# Design review: a nanobody against Gar1

The target is the archaeal H/ACA RNA-protein complex protein Gar1.

Target sequence: MKTVGVLTAISRRGELIVKLKEEYRGEKVAFDFRGTPVGEVRRVTGPVNSPYLILRCLLKDPNQLNRLLGRELFLGPESVKRRRVRRKLKESERDGRRRL

Starting nanobody (numbered sequentially, not by an antibody scheme): EVQLVESGGGLVRAGGSLRLSCAASLRSPDIVIFKFGWFRQDPGKEREFVAAISFFTDYTSYPDSVKGRFTISKDNARNAVYLQMNNLKPEDTAVYYCAVEGYWLTLGEELDYWGQGTQVTVSS

Modelled complex:
């Protein structure tokens, strides 16, 4: 199950202000409708049943960001299980399309 | 890290169908998987995007070359993705790779993973 919020504003510092329609359940990342990560949750404020989330913006292109104003964003689940982890970075390769 | 296991490839005559499966094994609690997909590649050629599906929104994307013939689907509970390939043509012959995109929370970076690939051969 996923939580939905609306990108209501962008702060002077470039933070994303997202209003949730329900309680915040600790999700760490917000995505646009296509599944692209757009923000990482930093703070929560306001009413428990419909809070505002303050996100660090992950998008570099201001035109892409501006198109999201007023639109729904989708919060990912809480982080996956903690485990002993071998982090492995995979380079996006030259293949005509670098990302899904 | 994420490990991917593809299955379902094989030899089929033109006009036939195959269903590819890919299971993802999560080994990092700090990585949020947000997109699944398939790429394909002939030897000596560039990798071609085939299909993608969003983990959270179910949004799907296909290039024109497969639109209407291929269908991607997922099972979030199993961390699995599937590719139904119908009306196969000889030009669909390739190694098909399952791919996932994840966001690494502690580094604040996106990560890409894909498997070893499964061969699909479509004979005339």
């Amino acid at each position: 199950m996923k939580t939905v919020g609306v990108l209501t504003a962008i702060s002077r510092r470039g933070e994303l202000i997202v209003k949730l329609k329900e309680e915040y359940r600790g999700e760490k990342v917000a995505f646009d409708f296509r599944g692209t990560p757009v923000g990482e949750v930093r703070r929560v404020t306001g009413p428990v049943n419909s809070p505002y989330l303050i996100l660090r913006c992950l998008l570099k292109d201001p035109n892409q960001l501006n198109r999201l104003l007023g639109r729904e964003l989708f919060l990912g689940p809480e982080s996956v299980k903690r485990r002993r982890v071998r982090r492995k970075l995979k380079e996006s390769e030259r293949d005509g399309r670098r990302r899904l | 890290e994420v490990q991917l296991v593809e299955s379902g490839g094989g030899l089929v005559r033109a006009g036939g169908s195959l269903r590819l499966s890919c299971a993802a094994s999560l080994r990092s609690p700090d990585i949020v998987i947000f997109k699944f997909g398939w790429f394909r590649q002939d030897p000596g050629k560039e990798r071609e995007f085939v299909a993608a599906i969003s983990f959270f929104t179910d949004y799907t994307s296909y290039p024109d070359s497969v639109k209407g013939r291929f269908t991607i689907s997922k099972d979030n509970a199993r961390n699995a993705v599937y590719l139904q390939m119908n009306n196969l043509k000889p030009e669909d012959t390739a190694v098909y790779y399952c791919a996932v995109e994840g966001y690494w929370l502690t580094l604040g970076e996106e990560l890409d993973y894909w498997g070893q690939g499964t061969q699909v051969t479509v004979s005339s």

Every structure here, and every gain, loss or tie in binding, is computed rather than measured.

## 1. Phe34Leu

In the starting design, the first baseline, Phe34 of CDR1 rests against target Phe31 and Pro37. The predicted affinity of Phe34Leu is reduced. The mutant cannot be placed reliably, but leucine probably covers these two rings less well than a flat aromatic side chain.

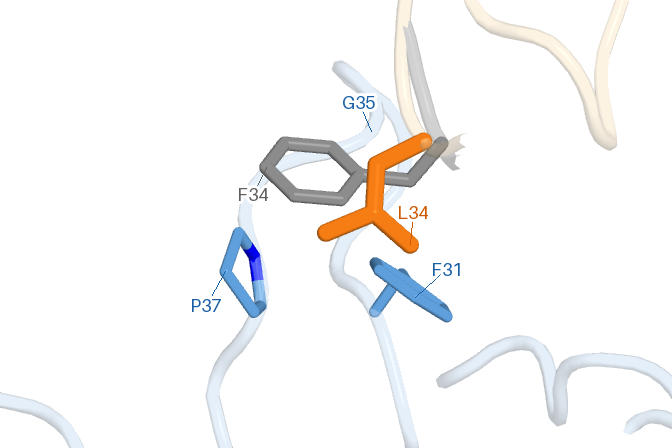
Phe34Leu laid onto the baseline pose, with the old side chain gray, the new one orange, and target Phe31, Gly35 and Pro37 blue. The close-ups each come from a single predicted structure, whose polar contacts are dashed; the text counts only contacts that most of the models share.

## 2. Phe56Ser

Phe56 of CDR2 lies against target Phe31, Gly76 and Pro77, and its backbone hydrogen-bonds to target Lys2. When Phe56Ser is applied, binding is expected to weaken. No dependable pose emerges; serine is likely too small and polar to cover this largely nonpolar patch.

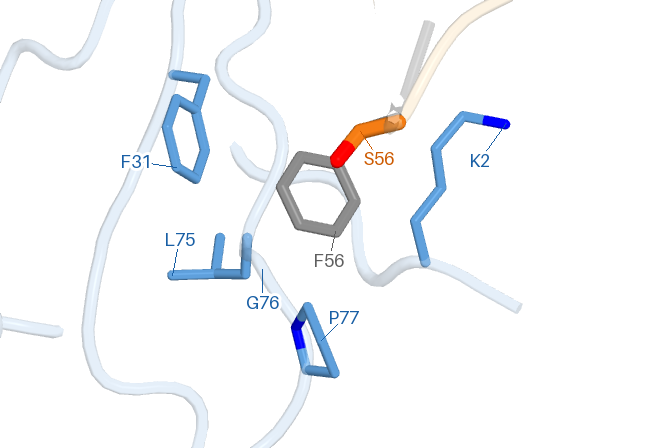
Phe56Ser laid onto the baseline pose beside target Lys2, Phe31, Gly76 and Pro77.

## 3. Phe56Tyr

This change adds a hydroxyl to the same ring over target Phe31, Gly76 and Pro77. The mutant's predicted binding is stronger than the baseline's, and it becomes the new baseline. Tyr56 keeps those contacts and touches target Lys2 without the backbone hydrogen bond, while binder Ala99 leaves target Leu100. Tyrosine may suit the site by preserving the ring while offering a polar edge near the lysine.

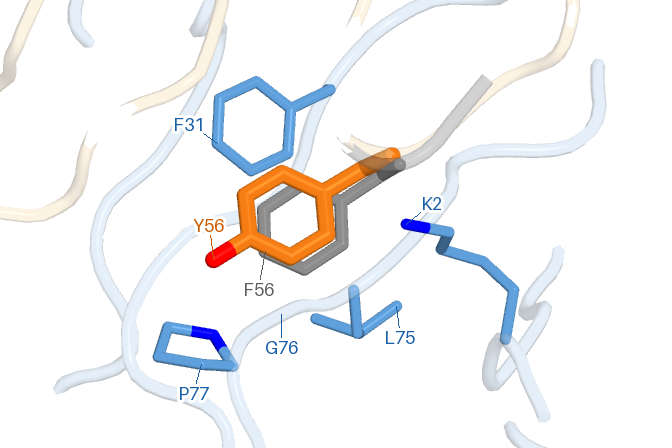
Phe56Tyr with target Lys2, Phe31, Gly76 and Pro77.

## 4. Glu109Lys

This change reverses a CDR3 charge that has no lasting contact with Gar1. Modeling suggests that the binder retains about the same affinity, and the baseline stays. Lys109 also finds no partner, which may explain the tie. The pose shifts, and binder Trp104 loses target Arg87.

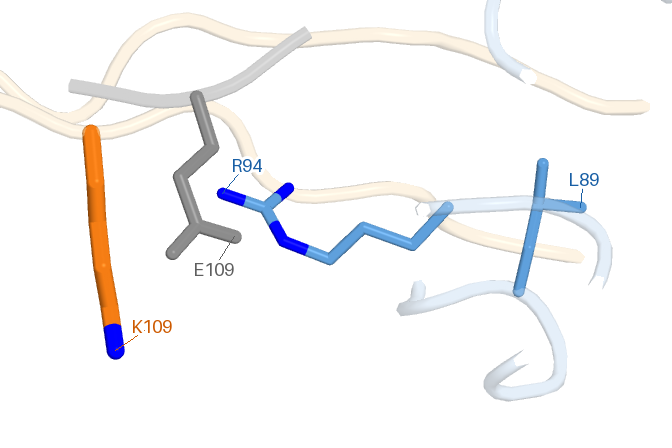
Glu109Lys with target Leu89 and Arg94.

## 5. Ser54Ala/Trp104Asn

Ser54 of CDR2 grazes target Arg34 and Gly35, while Trp104 of CDR3 leans on target Arg87, Lys88 and Leu89. Predicted affinity for the pair is improved, and both changes are carried forward. Ala54 keeps the glancing contact, Asn104 has no steady partner, and the pose shifts. The tryptophan's contacts appear dispensable, but their loss does not explain the gain, and neither change can be credited alone.

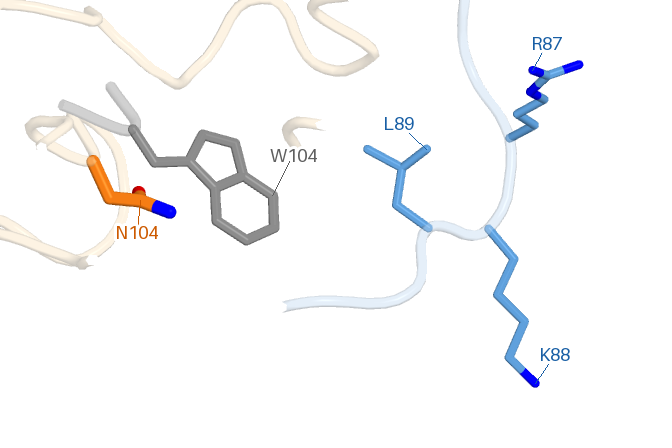
Trp104Asn with target Arg87, Lys88 and Leu89.

## 6. Thr57Ser/Tyr59Lys

In CDR2, Thr57 touches target Phe33 and Phe74, and hydrogen-bonds to the Phe33 backbone and, through its own backbone, to target Lys2. Binder Tyr59 lies along target Phe33 and Arg34. With both changes applied, modeled binding weakens.

Both new residues keep the old partners. Binder Lys35 gains a hydrogen bond to the target Arg34 backbone, but binder Tyr103 loses its bond to target Arg56 and binder Leu105 leaves target Glu40. Losing a methyl and a ring may thin the packing around Phe33, and Arg34 may repel the new lysine.

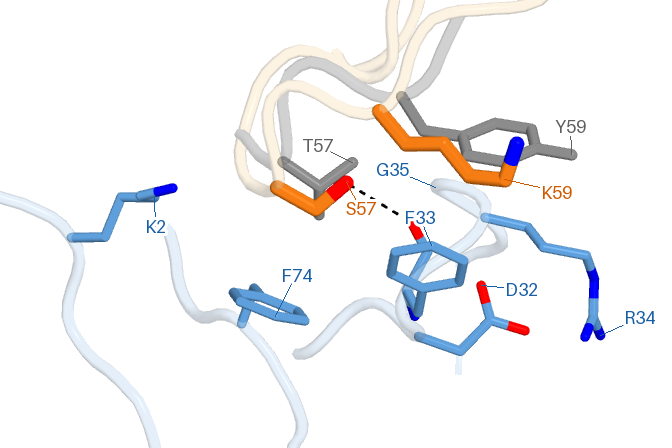
Thr57Ser/Tyr59Lys with target Lys2, Phe33, Arg34 and Phe74.

## 7. Tyr56Ile/Tyr59Asp/Tyr103Trp

Binder Tyr56 covers target Phe31, Gly76 and Pro77, and Tyr59 meets target Phe33 and Arg34. Tyr103 of CDR3 contacts target Val29, Glu40 and Leu58, hydrogen-bonding to Glu40 and Arg56. This mutant's predicted binding is far weaker than the baseline's. Its pose is unresolved. Removing two CDR2 rings and the Tyr103 hydroxyl plausibly costs both packing and hydrogen bonds, in unknown proportions.

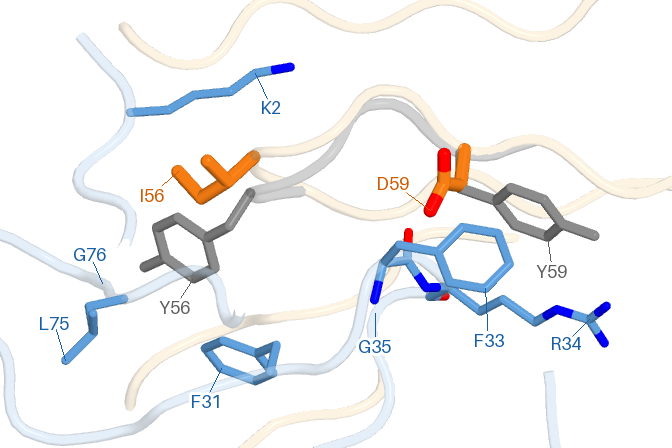
Tyr56Ile/Tyr59Asp laid onto the baseline pose near target Phe31, Phe33, Arg34 and Gly76.

## 8. Arg27Glu/Lys35Asp/Ala52Val

Arg27 of CDR1 and Ala52 of CDR2 make no persistent contact, and Lys35 of CDR1 only brushes target Arg34 and Gly35. Modeling suggests a large loss of affinity. There is no trustworthy pose, and the old contacts do not explain the drop. The charge reversals or the bulkier valine might disturb the binding loops.

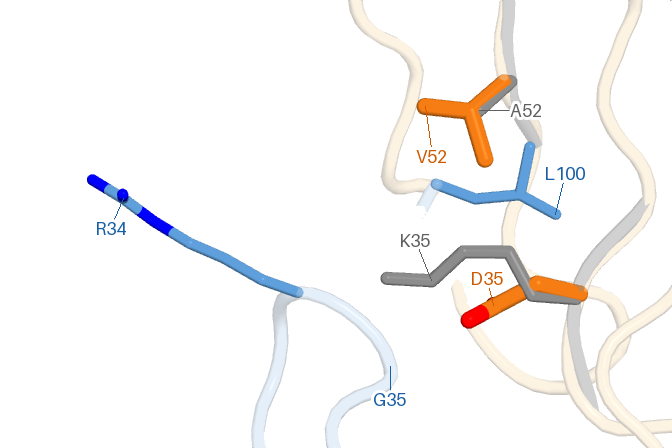
Lys35Asp/Ala52Val laid onto the baseline pose with target Arg34, Gly35 and Leu100.

## 9. Leu26Phe/Thr57Arg/Tyr103Gln

Leu26 of CDR1 has no regular partner. Binder Thr57 sits against target Phe33 and Phe74, and binder Tyr103 bonds to target Glu40 and Arg56. Predicted affinity for this mutant is severely compromised. Its placement is uncertain. Arginine may be too long for the threonine's site, and glutamine lacks the ring that covers target Val29 and Leu58.

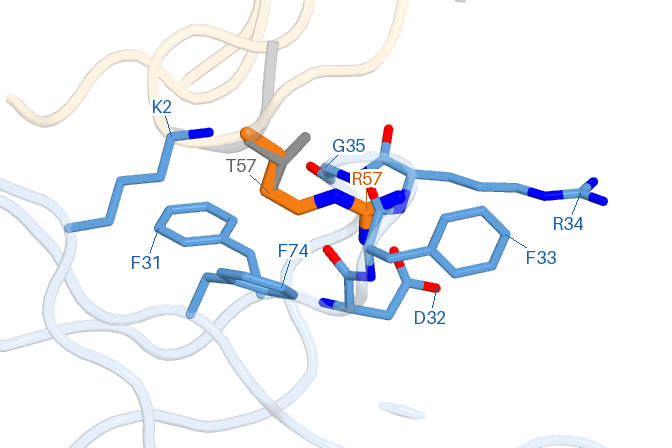
Thr57Arg laid onto the baseline pose among target Lys2, Phe33 and Phe74.

## 10. Tyr56Pro

Proline replaces the CDR2 ring that spans target Phe31, Gly76 and Pro77. With this change, binding is expected to weaken greatly. Pro56 reaches only target Lys2 and Phe31, and binder Asp58 loses its salt bridge to Lys2. In the shifted pose, binder Pro29 meets target Ser79 and Lys81, and binder Phe39 meets target Arg98. These apparently cannot offset the missing aromatic surface, and proline may also distort the loop.

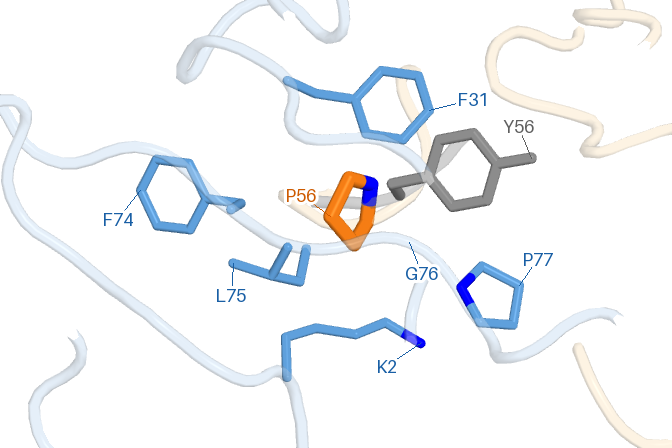
Tyr56Pro with target Lys2, Phe31, Gly76 and Pro77.

## 11. Lys35Phe/Tyr59Glu

Binder Lys35 skims target Arg34 and Gly35, and binder Tyr59 rests on target Phe33 and Arg34. This mutant's computed binding is far weaker than the baseline's. No reliable pose results. Glutamate could in principle pair with Arg34, so the loss suggests that the tyrosine ring, the lysine or both matter more than that attraction.

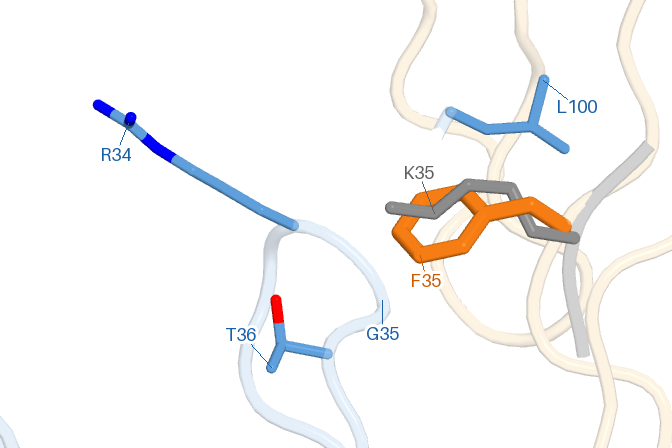
Lys35Phe laid onto the baseline pose with target Arg34, Gly35, Thr36 and Leu100.

## 12. Phe34Tyr/Phe36Met

In CDR1, Phe34 contacts target Phe31 and Pro37, while Phe36 has no stable contact. Modeling suggests that the binder gains affinity, and this mutant becomes the baseline. Tyr34 keeps both partners and Met36 lightly touches target Leu100. The pose shifts, bringing binder Phe49 and Ala99 against that leucine. Better burial of Leu100 may account for the gain, though either change could be responsible.

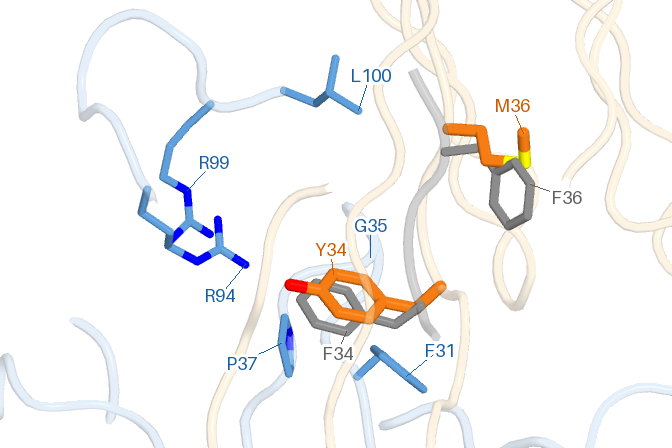
Phe34Tyr/Phe36Met with target Phe31, Pro37 and Leu100.

## 13. Tyr34Leu/Tyr56Leu

Both binder tyrosines touch target Phe31, with Tyr34 also reaching target Pro37, and Tyr56 target Gly76 and Pro77. Predicted affinity for the pair is sharply reduced. The mutant has no credible pose. Together with Phe34Leu, this suggests that the patch favors aromatic rings and that hydrophobicity alone is insufficient.

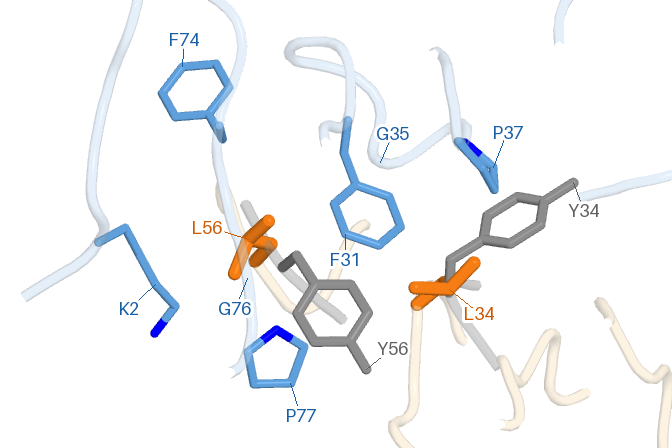
Tyr34Leu/Tyr56Leu with target Phe31, Pro37, Gly76 and Pro77.

## 14. Asn104Leu/Gly108Ser/Leu111Ile

In CDR3, Asn104 lacks a steady partner, the Gly108 backbone hydrogen-bonds to target Arg56, and Leu111 grazes target Ser92 and Arg94. With these changes, binding is expected to stay about level, so the baseline stands. In a shifted pose, Ser108 bonds to target Glu40 instead, binder Tyr103 loses its bond to Arg56, and neither Leu104 nor Ile111 engages steadily. The new bond may offset those lost.

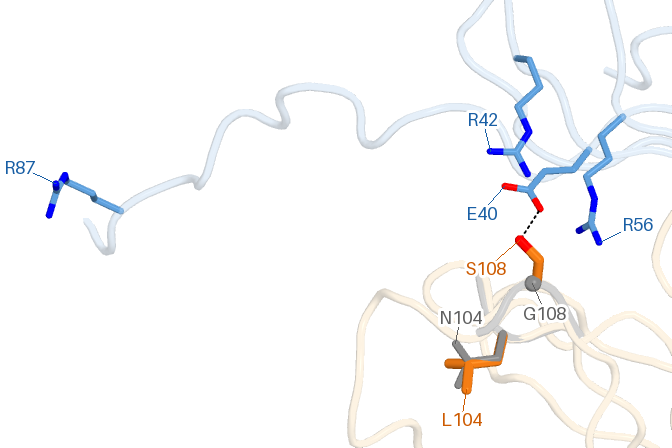
Asn104Leu/Gly108Ser with target Glu40, Arg42, Arg56 and Arg87.

## 15. Glu101Leu/Asn104Glu

Glu101 of CDR3 forms a salt bridge with target Arg99, touches target Leu100 and hydrogen-bonds to its backbone; binder Asn104 has no lasting contact. This mutant's predicted binding is on par with the baseline's, and it is not kept. The pose shifts, Leu101 retains only the packing against Leu100, and Glu104 remains unpaired. The lost polar bonds may do little more than repay the cost of stripping water from charged groups.

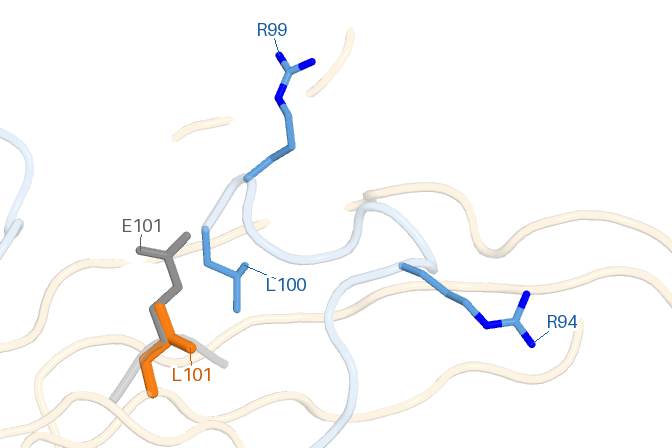
Glu101Leu with target Arg94, Arg99 and Leu100.

## 16. Gly102Ala/Glu110Asn/Leu111Glu

In CDR3, Gly102 has no steady contact and Leu111 brushes target Ser92 and Arg94. Binder Glu110 touches target Pro37, pairs with target Arg99 and bonds through its backbone to Arg94. Modeling suggests a gain in affinity, and all three changes are kept. Asn110 only skims Pro37, Ala102 and Glu111 hold no partner, and binder Leu107 now meets target Leu89. These contacts do not readily explain the gain; alanine might stiffen the loop.

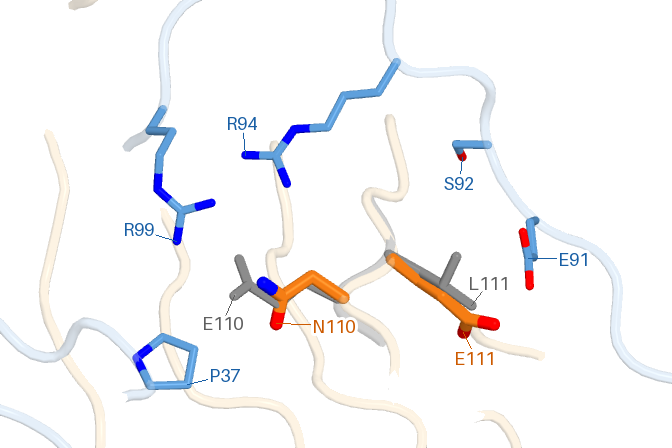
Glu110Asn/Leu111Glu with target Pro37, Ser92, Arg94 and Arg99.

## The best design

Mutant 16 is the best overall and is predicted to bind far better than the start. It carries Phe34Tyr/Phe36Met/Ser54Ala/Phe56Tyr/Gly102Ala/Trp104Asn/Glu110Asn/Leu111Glu.

Final sequence: EVQLVESGGGLVRAGGSLRLSCAASLRSPDIVIYKMGWFRQDPGKEREFVAAIAFYTDYTSYPDSVKGRFTISKDNARNAVYLQMNNLKPEDTAVYYCAVEAYNLTLGENEDYWGQGTQVTVSS

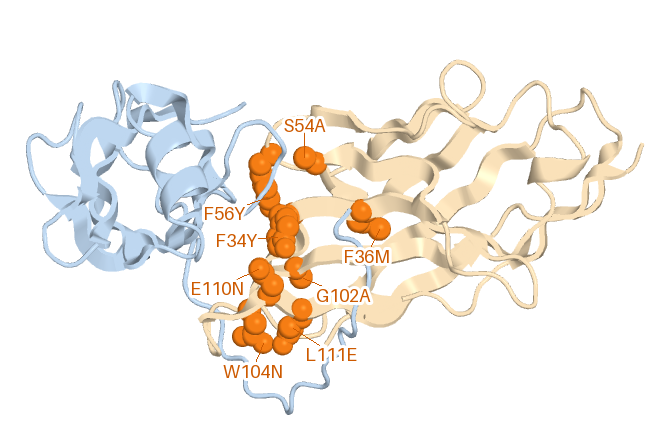
The final complex, with Gar1 pale blue, the nanobody pale orange and side chains that differ from the start as orange spheres.

## What Gar1 wants from a binder

The predictions most clearly favor aromatic rings at binder positions 34 and 56, covering target Phe31, Pro37 and Pro77, with tyrosine ahead of phenylalanine at 56. On the evidence of combined changes only, they also favor keeping binder Thr57 and Tyr59 against target Phe33, binder Tyr103 bonded to target Glu40 and Arg56, and lysine at binder position 35.

In the final model, binder Lys35, Phe39, Phe49, Ala52, Ala99 and Glu101 gather around target Leu100. Binder Asp58 pairs with target Lys2, and binder Glu101 and Asp112 pair with target Arg94.

The predictions leave room for variation at CDR3 positions 101, 102, 104 and 108 to 111. They argue against nonaromatic residues at binder positions 34 and 56, and against trading the side chains at 57 and 59 for charged ones, even where an opposite charge lies nearby.